# Reading a nanobody interface, substitution by substitution

The target is a DUF2624 domain-containing protein from Bacillaceae: MNLYQQLVKQKLKTITPEELVAYSQDYGLPITVSQAKKILHLARTNDINVFDPQERKKWVRELAKITSPEIAKKANELFLKFVQKK

The starting binder is a nanobody, numbered sequentially along its chain: EVQLVESGGGLVQPGGSLRLSCAASGFFLMFYAISWVRQAPGKGLEWIGRIDILGDTKYNPSLESLVTISRDNSKNTLYLQMNSLRAEDTATYYCARPAGGQFRLDGLAGLDVWGQGTTVTVSS

Predicted complex (target, then binder):
């Protein structure tokens, strides 16, 4: 795991539900604070490696249950774009 | 301590090119939208452009053909490439970051953390 991935994982552990909502709104993914709390709780308690494609597919399915299939698809696309912009 | 430090300014001839650097410390550039801004002597602030967390750039339309913003996340450094410089491009150049939670911000509003600036003088 490189420094870039360590920084992303650290940010995931410290981001607040309100901050996640702000990011999501700016990129066209309107979620509620309640949804953001569920997302962060699930991500933190399951020790998900978002950089592993198979674990990320499971995560995208769970995200779709909390929000919607459309939001989950867009979130995965934005995540992949973010990690490719080294 | 959150800090931005610009460098690379100096004297350049008309028609010349220059690359400015903006080194960040105390935070990681990859999680923020960062802007370049300039101020000509006796003038107000002019927004040049920004790079967002996805690496997408947006520029002031009046400057778009003259400037390119790039970022190196491994060095935590932002760059401004300027070409075909004119006397009117003489200014102090700043990089600036919004407050937390404002990570795709266009224009001057909401910029919170500023560097001290680097001066570019375009003269014969």
């Amino acid at each position: 795991m490189n420094l870039y991935q360590q920084l992303v994982k650290q940010k995931l552990k410290t981001i607040t539900p309100e901050e996640l909502v702000a990011y999501s709104q700016d990129y066209g993914l309107p979620i509620t604070v309640s949804q953001a709390k569920k997302i962060l709780h699930l991500a933190r308690t399951n020790d998900i490696n978002v950089f592993d494609p198979q674990e990320r597919k499971k995560w995208v399915r769970e995200l779709a249950k909390i929000t919607s299939p459309e939001i989950a698809k867009k979130a995965n696309e934005l995540f992949l774009k973010f990690v490719q912009k080294k | 301590e959150v800090q931005l430090v610009e460098s690379g300014g100096g004297l350049v001839q008309p028609g010349g090119s220059l690359r400015l650097s903006c080194a960040a410390s105390g935070f990681f550039l990859m999680f923020y939208a960062i802007s370049w801004v300039r101020q000509a002597p006796g003038k107000g602030l002019e927004w040049i452009g920004r790079i967002d967390i996805l690496g997408d750039t947006k520029y002031n339309p009046s400057l778009e053909s003259l400037v390119t913003i790039s970022r190196d996340n491994s060095k935590n450094t932002l760059y401004l490439q300027m070409n075909s410089l004119r006397a009117e491009d003489t200014a102090t150049y700043y990089c600036a970051r919004p407050a937390g939670g404002q990570f795709r911000l266009d224009g001057l509003a909401g910029l919170d953390v500023w560097g001290q600036g680097t001066t570019v003088t375009v003269s014969s």

All structures and outcomes described here are computed predictions, plausible but untested by experiment.

## CDR3 and CDR2 around target Y27 and K85

Q: Binder F103, in CDR3, rests against target A22, Y23, D26 and Y27. Where does F to L at position 103 land relative to the starting design, our initial reference?

A: Below it in predicted binding. The variant has no reliably modelled pose, so contacts cannot explain the loss.

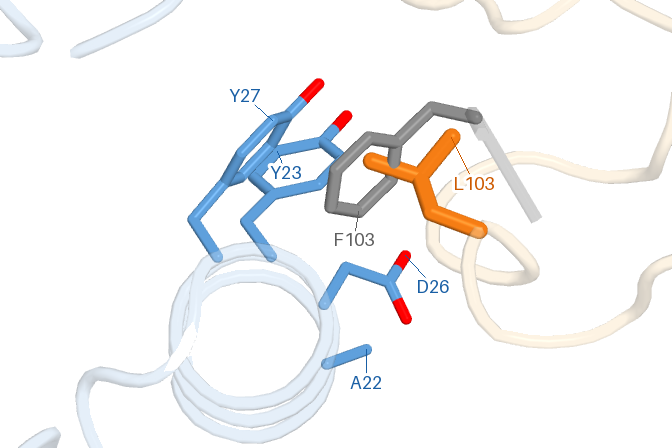
F to L at position 103 beside target A22, Y23, D26 and Y27, with the old side chain gray, the new one orange and target residues blue. Throughout, dashed lines are the polar contacts of just the one model drawn; a bond that most other predictions lack is treated as absent in the text.

Q: In CDR2, binder D52 grazes target Y27, while L54 lies against target Y27, K81 and F82. True or false: D to E at position 52 with L to K at position 54 would favor binding.

A: False; predicted binding is far worse, with no dependable pose. Lysine may suit a greasy patch beside positive K81 poorly, but neither substitution is tested alone.

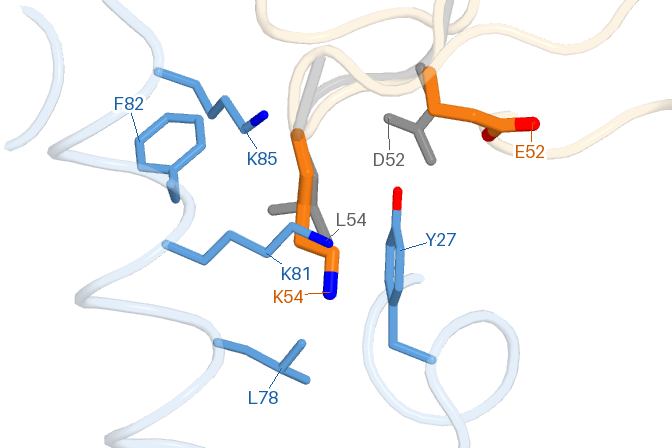
D to E at position 52 and L to K at position 54, overlaid on the earlier pose near target Y27, K81 and F82.

Q: Binder G55 only brushes target K85. Does G to D at position 55 compromise recognition?

A: No, predicted recognition improves, and this variant becomes the reference. D55 settles against K85, perhaps helped by their opposite charges. Binder L54 and F103 gain target L78, though F103 leaves Y23.

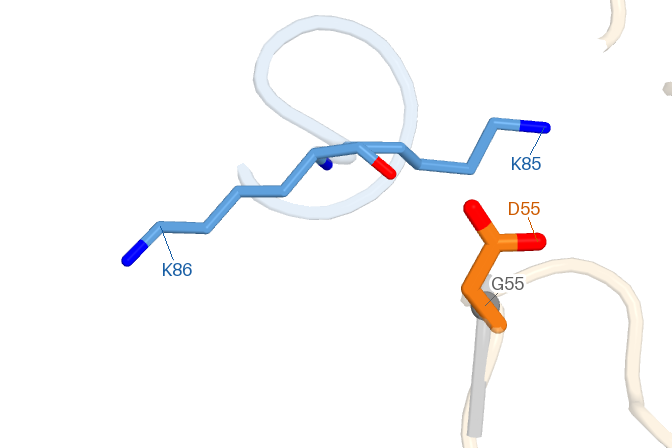
G to D at position 55 beside target K85 and K86.

## CDR3 along target E19 to D26

Q: Binder G100 makes no lasting target contact. What does G to L at position 100 do to binding?

A: It leaves predicted binding about unchanged, so the reference stays. L100 only skims target E19, and contacts gained and lost elsewhere may cancel out.

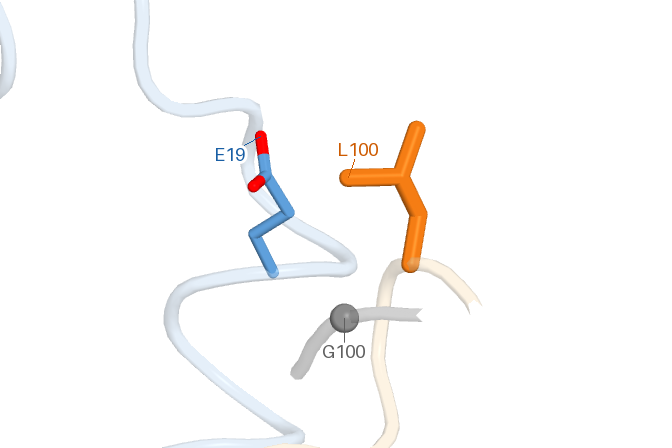
G to L at position 100 beside target E19.

Q: Binder F103 now touches target D26, Y27 and L78, with a backbone hydrogen bond to D26. Which binds more strongly, the reference or F to R at position 103?

A: The variant is predicted to be stronger and becomes the reference. R103 forms a salt bridge with D26, while binder D52 and I53 gain contact with Y27. Together these may outweigh the ring's packing and a lost backbone bond between binder G101 and target Y23.

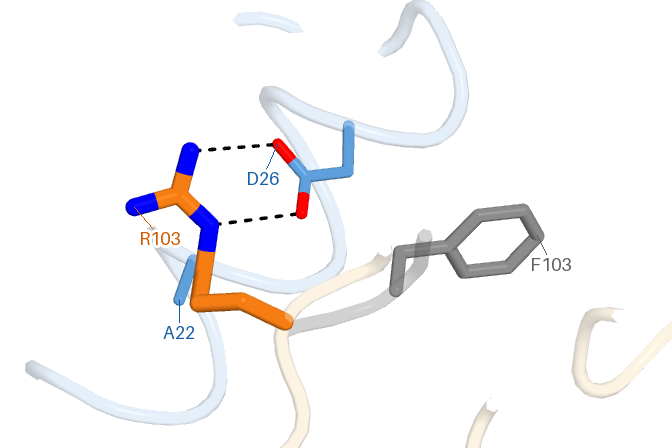
F to R at position 103 near target A22 and D26, with the old binder overlaid on the new pose.

Q: Binder G100 still lacks a steady partner, and R103 pairs with target D26. Where does G to L at position 100 with R to S at position 103 land relative to the reference?

A: Above it in predicted binding, so both carry forward. L100 lies against target Y23. The salt bridge and binder R104's bonds to D26 disappear, but the backbones of binder G101, Q102 and S103 now hydrogen-bond to D26, and L105 touches it. The loop plausibly fits better, though neither substitution can claim sole credit.

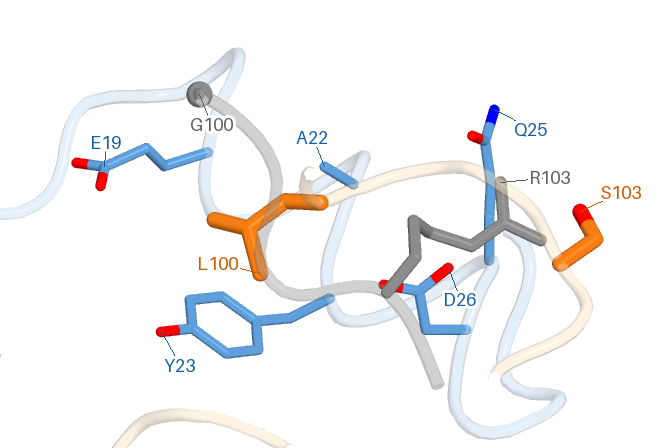
G to L at position 100 and R to S at position 103 near target E19, Y23 and D26, with the old binder overlaid on the new pose.

## In and around the loops facing target D26 and Y27

Q: Binder I34 in CDR1 and P98 in CDR3 have no steady target contact, while D55 meets target K85. True or false: I to M at position 34, D to G at position 55 and P to I at position 98 together would favor binding.

A: True, by prediction, and this becomes the reference. M34 and I98 also lack steady contacts, and the restored G55 merely brushes K85. The contacts do not explain the gain, but D55 is evidently dispensable here.

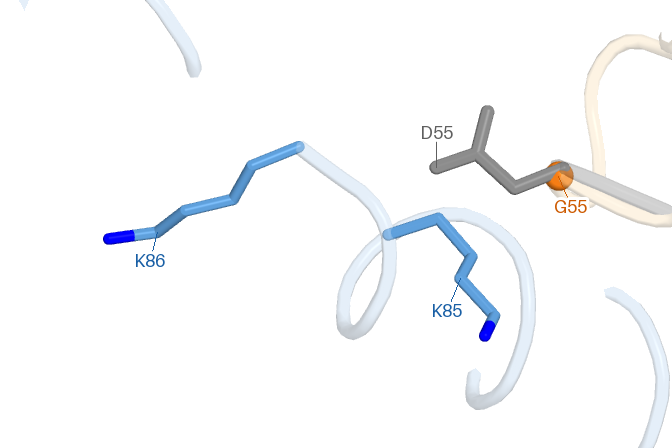
D to G at position 55 beside target K85 and K86.

Q: Binder I53 nestles among target Y23, Y27 and F82, with a backbone hydrogen bond to Y27. Does I to L at position 53 compromise recognition?

A: Yes, predicted recognition is compromised. L53 keeps the same partners, so contacts alone give no reason. Isoleucine's branching near the backbone may fit these aromatic rings better.

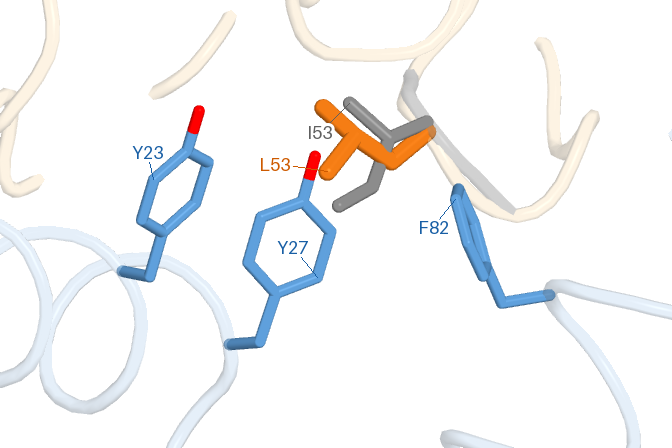
I to L at position 53 among target Y23, Y27 and F82.

Q: Binder Q102 hydrogen-bonds to target D26 through its backbone. What does Q to S at position 102 do to binding?

A: Computed binding is essentially unchanged, and Q102 stays. Serine makes the same bond, which probably depends little on the side chain.

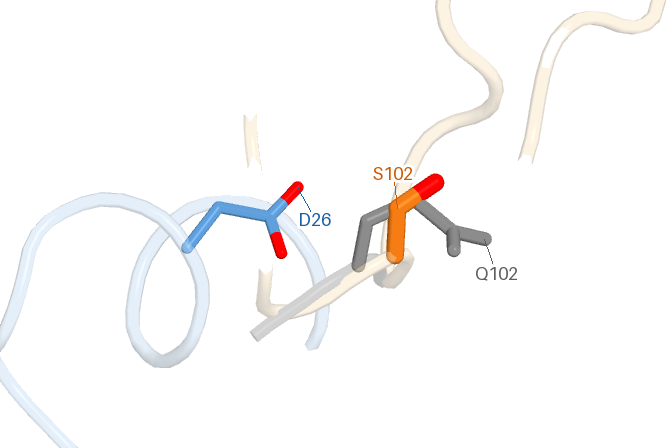
Q to S at position 102 beside target D26.

Q: Binder D52 sits against target Y27. Which binds more strongly, the reference or D to L at position 52?

A: The reference, by a large predicted margin. L52 still meets Y27, but binder I53 loses target Y23, and binder L54 and L105 lose Y27. The short, polar aspartate may help position its neighbors.

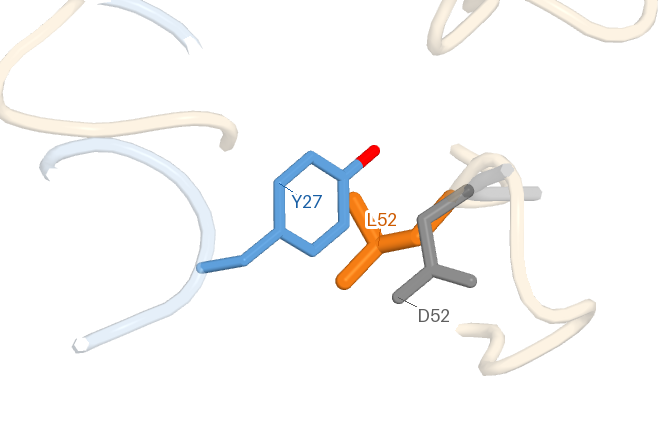
D to L at position 52 beside target Y27.

Q: Binder D52, L54 and L105 all touch target Y27; L54 also meets target L78, K81 and F82, and L105 meets D26. Where does the combination of D to V at position 52, L to Q at position 54 and L to Y at position 105 land?

A: Below the reference in predicted binding. V52 keeps Y27 and Y105 adds a hydrogen bond to D26, but Q54 loses F82. Losing that nonpolar contact, or the aspartate, may cost more than the new bond supplies.

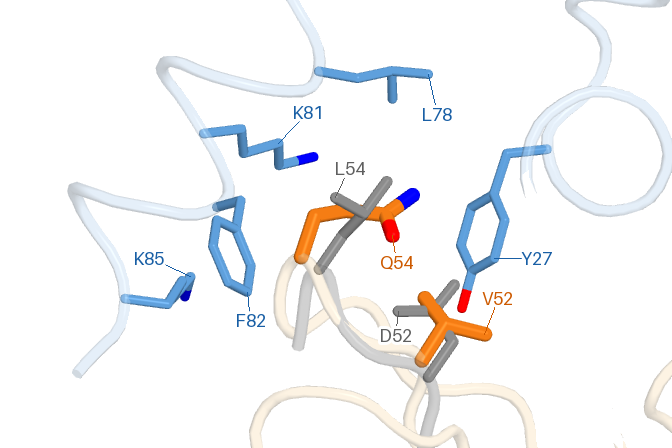
D to V at position 52 and L to Q at position 54 near target Y27, L78, K81 and F82.

## CDR1 near target L7, and CDR3 near D26

Q: Binder F28 touches target L7, M30 touches target Y4, L7 and F82, and R104 has no steady partner. True or false: F to Y at position 28, M to I at position 30 and R to G at position 104 together would favor binding.

A: False; binding is expected to stay about the same, and the reference stands. Y28 keeps L7, I30 keeps Y4 and L7 but loses F82, and G104 stays unengaged. This patch seems to tolerate similar side chains.

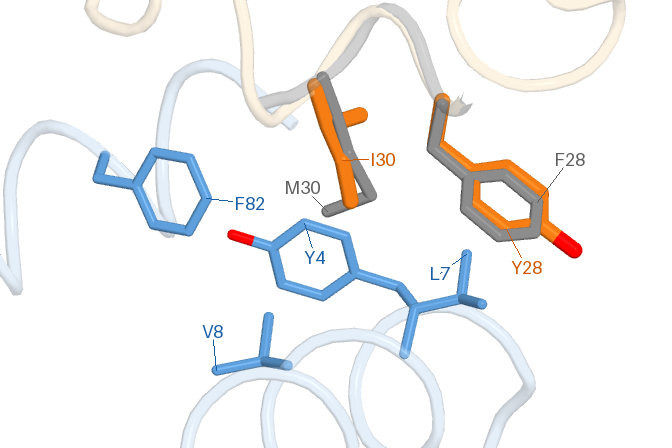
F to Y at position 28 and M to I at position 30 near target Y4, L7 and F82.

Q: Binder G101 makes a backbone hydrogen bond to target D26. Does G to K at position 101 compromise recognition?

A: Yes, modelled recognition suffers, although K101 keeps the bond and adds contact with target A22. The loop may need glycine's small size or flexibility.

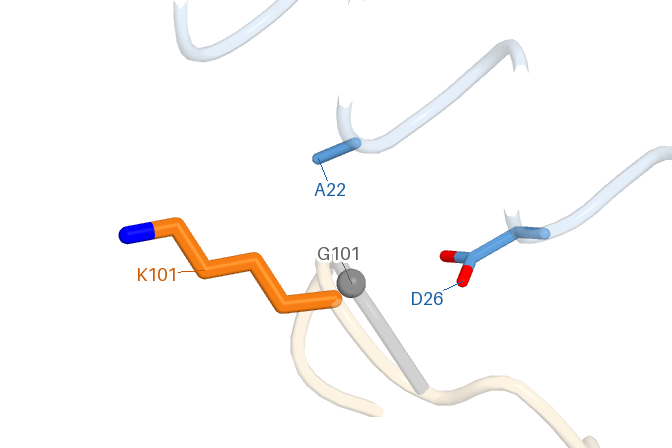
G to K at position 101 beside target A22 and D26.

Q: Binder A99 only grazes target D26. What does A to S at position 99 do to binding?

A: It leaves predicted binding much the same, so A99 remains. S99 also just grazes D26, and its hydroxyl apparently adds little.

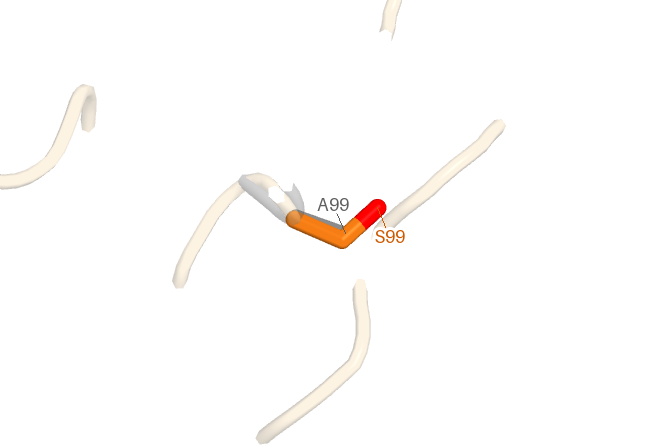
A to S at position 99, with no target residue close enough to draw.

Q: Binder F31 contacts target L7, K11 and F82 and makes a backbone hydrogen bond to Y23, while the binder's G101 and Q102 backbones bond to target D26. Which binds more strongly, the reference or F to L at position 31 with G to V at position 101 and Q to Y at position 102?

A: The reference is predicted to be far stronger, and the variant cannot be placed reliably. Removing the ring or crowding the glycine position could contribute, but the effects cannot be separated.

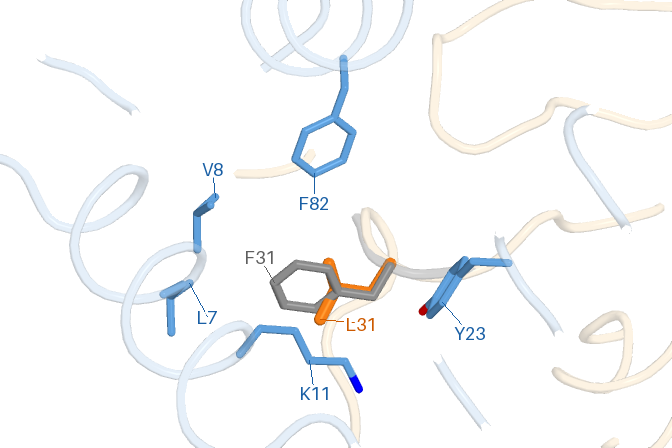
F to L at position 31, overlaid on the earlier pose near target L7, K11, Y23 and F82.

Q: In the current reference, binder S103 touches target D26 only lightly. Where does S to L at position 103 land?

A: Above the reference in predicted binding, and it is kept. L103 lies against target D26 and Y27 and makes a backbone hydrogen bond to D26. Binder R104 bonds to the D26 backbone, while binder L105 loses Y27. Leucine fares worse than phenylalanine in the starting design, so its value likely depends on what it replaces and on the surrounding loop.

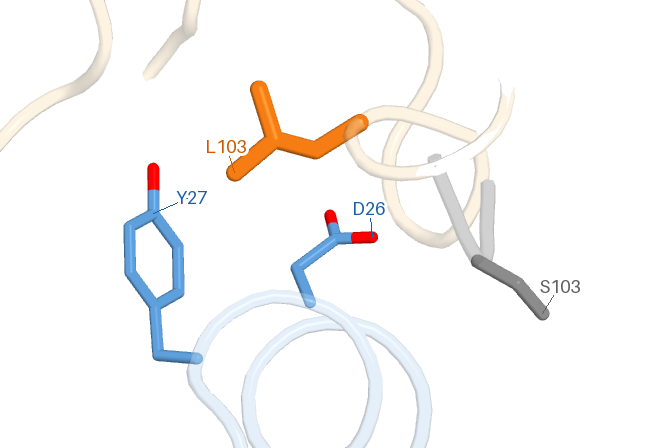
S to L at position 103 near target D26 and Y27, with the old binder overlaid on the new pose.

## The whole interface

The best design overall is: EVQLVESGGGLVQPGGSLRLSCAASGFFLMFYAMSWVRQAPGKGLEWIGRIDILGDTKYNPSLESLVTISRDNSKNTLYLQMNSLRAEDTATYYCARIALGQLRLDGLAGLDVWGQGTTVTVSS

It differs from the start by I to M at position 34, P to I at position 98, G to L at position 100 and F to L at position 103. Its predicted binding is far better, and its interface is modelled with confidence.

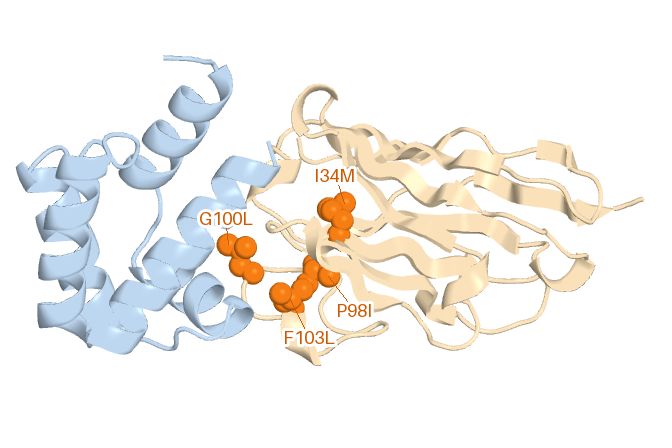
The final complex, with the target pale blue, the binder pale orange and side chains that differ from the start as orange spheres.

The predictions favor nonpolar binder side chains over target L7, Y23, Y27 and F82: F31 in CDR1, and I53 and L54 in CDR2. Beside them, they favor aspartate at binder position 52, while binder D56, never varied, pairs with target K81. In CDR3, they favor backbone hydrogen bonds from positions 101 to 103 to target D26, with glycine at 101 and, in this loop setting, leucines at 100 and 103 against target Y23 and Y27 respectively.

Binder positions 28, 30, 99 and 102 appear to tolerate modest changes. The predictions argue against leucine at 52 or 53 and lysine at 101, and, less certainly because they come in combinations, against polar residues at 54 or losing the ring at 31.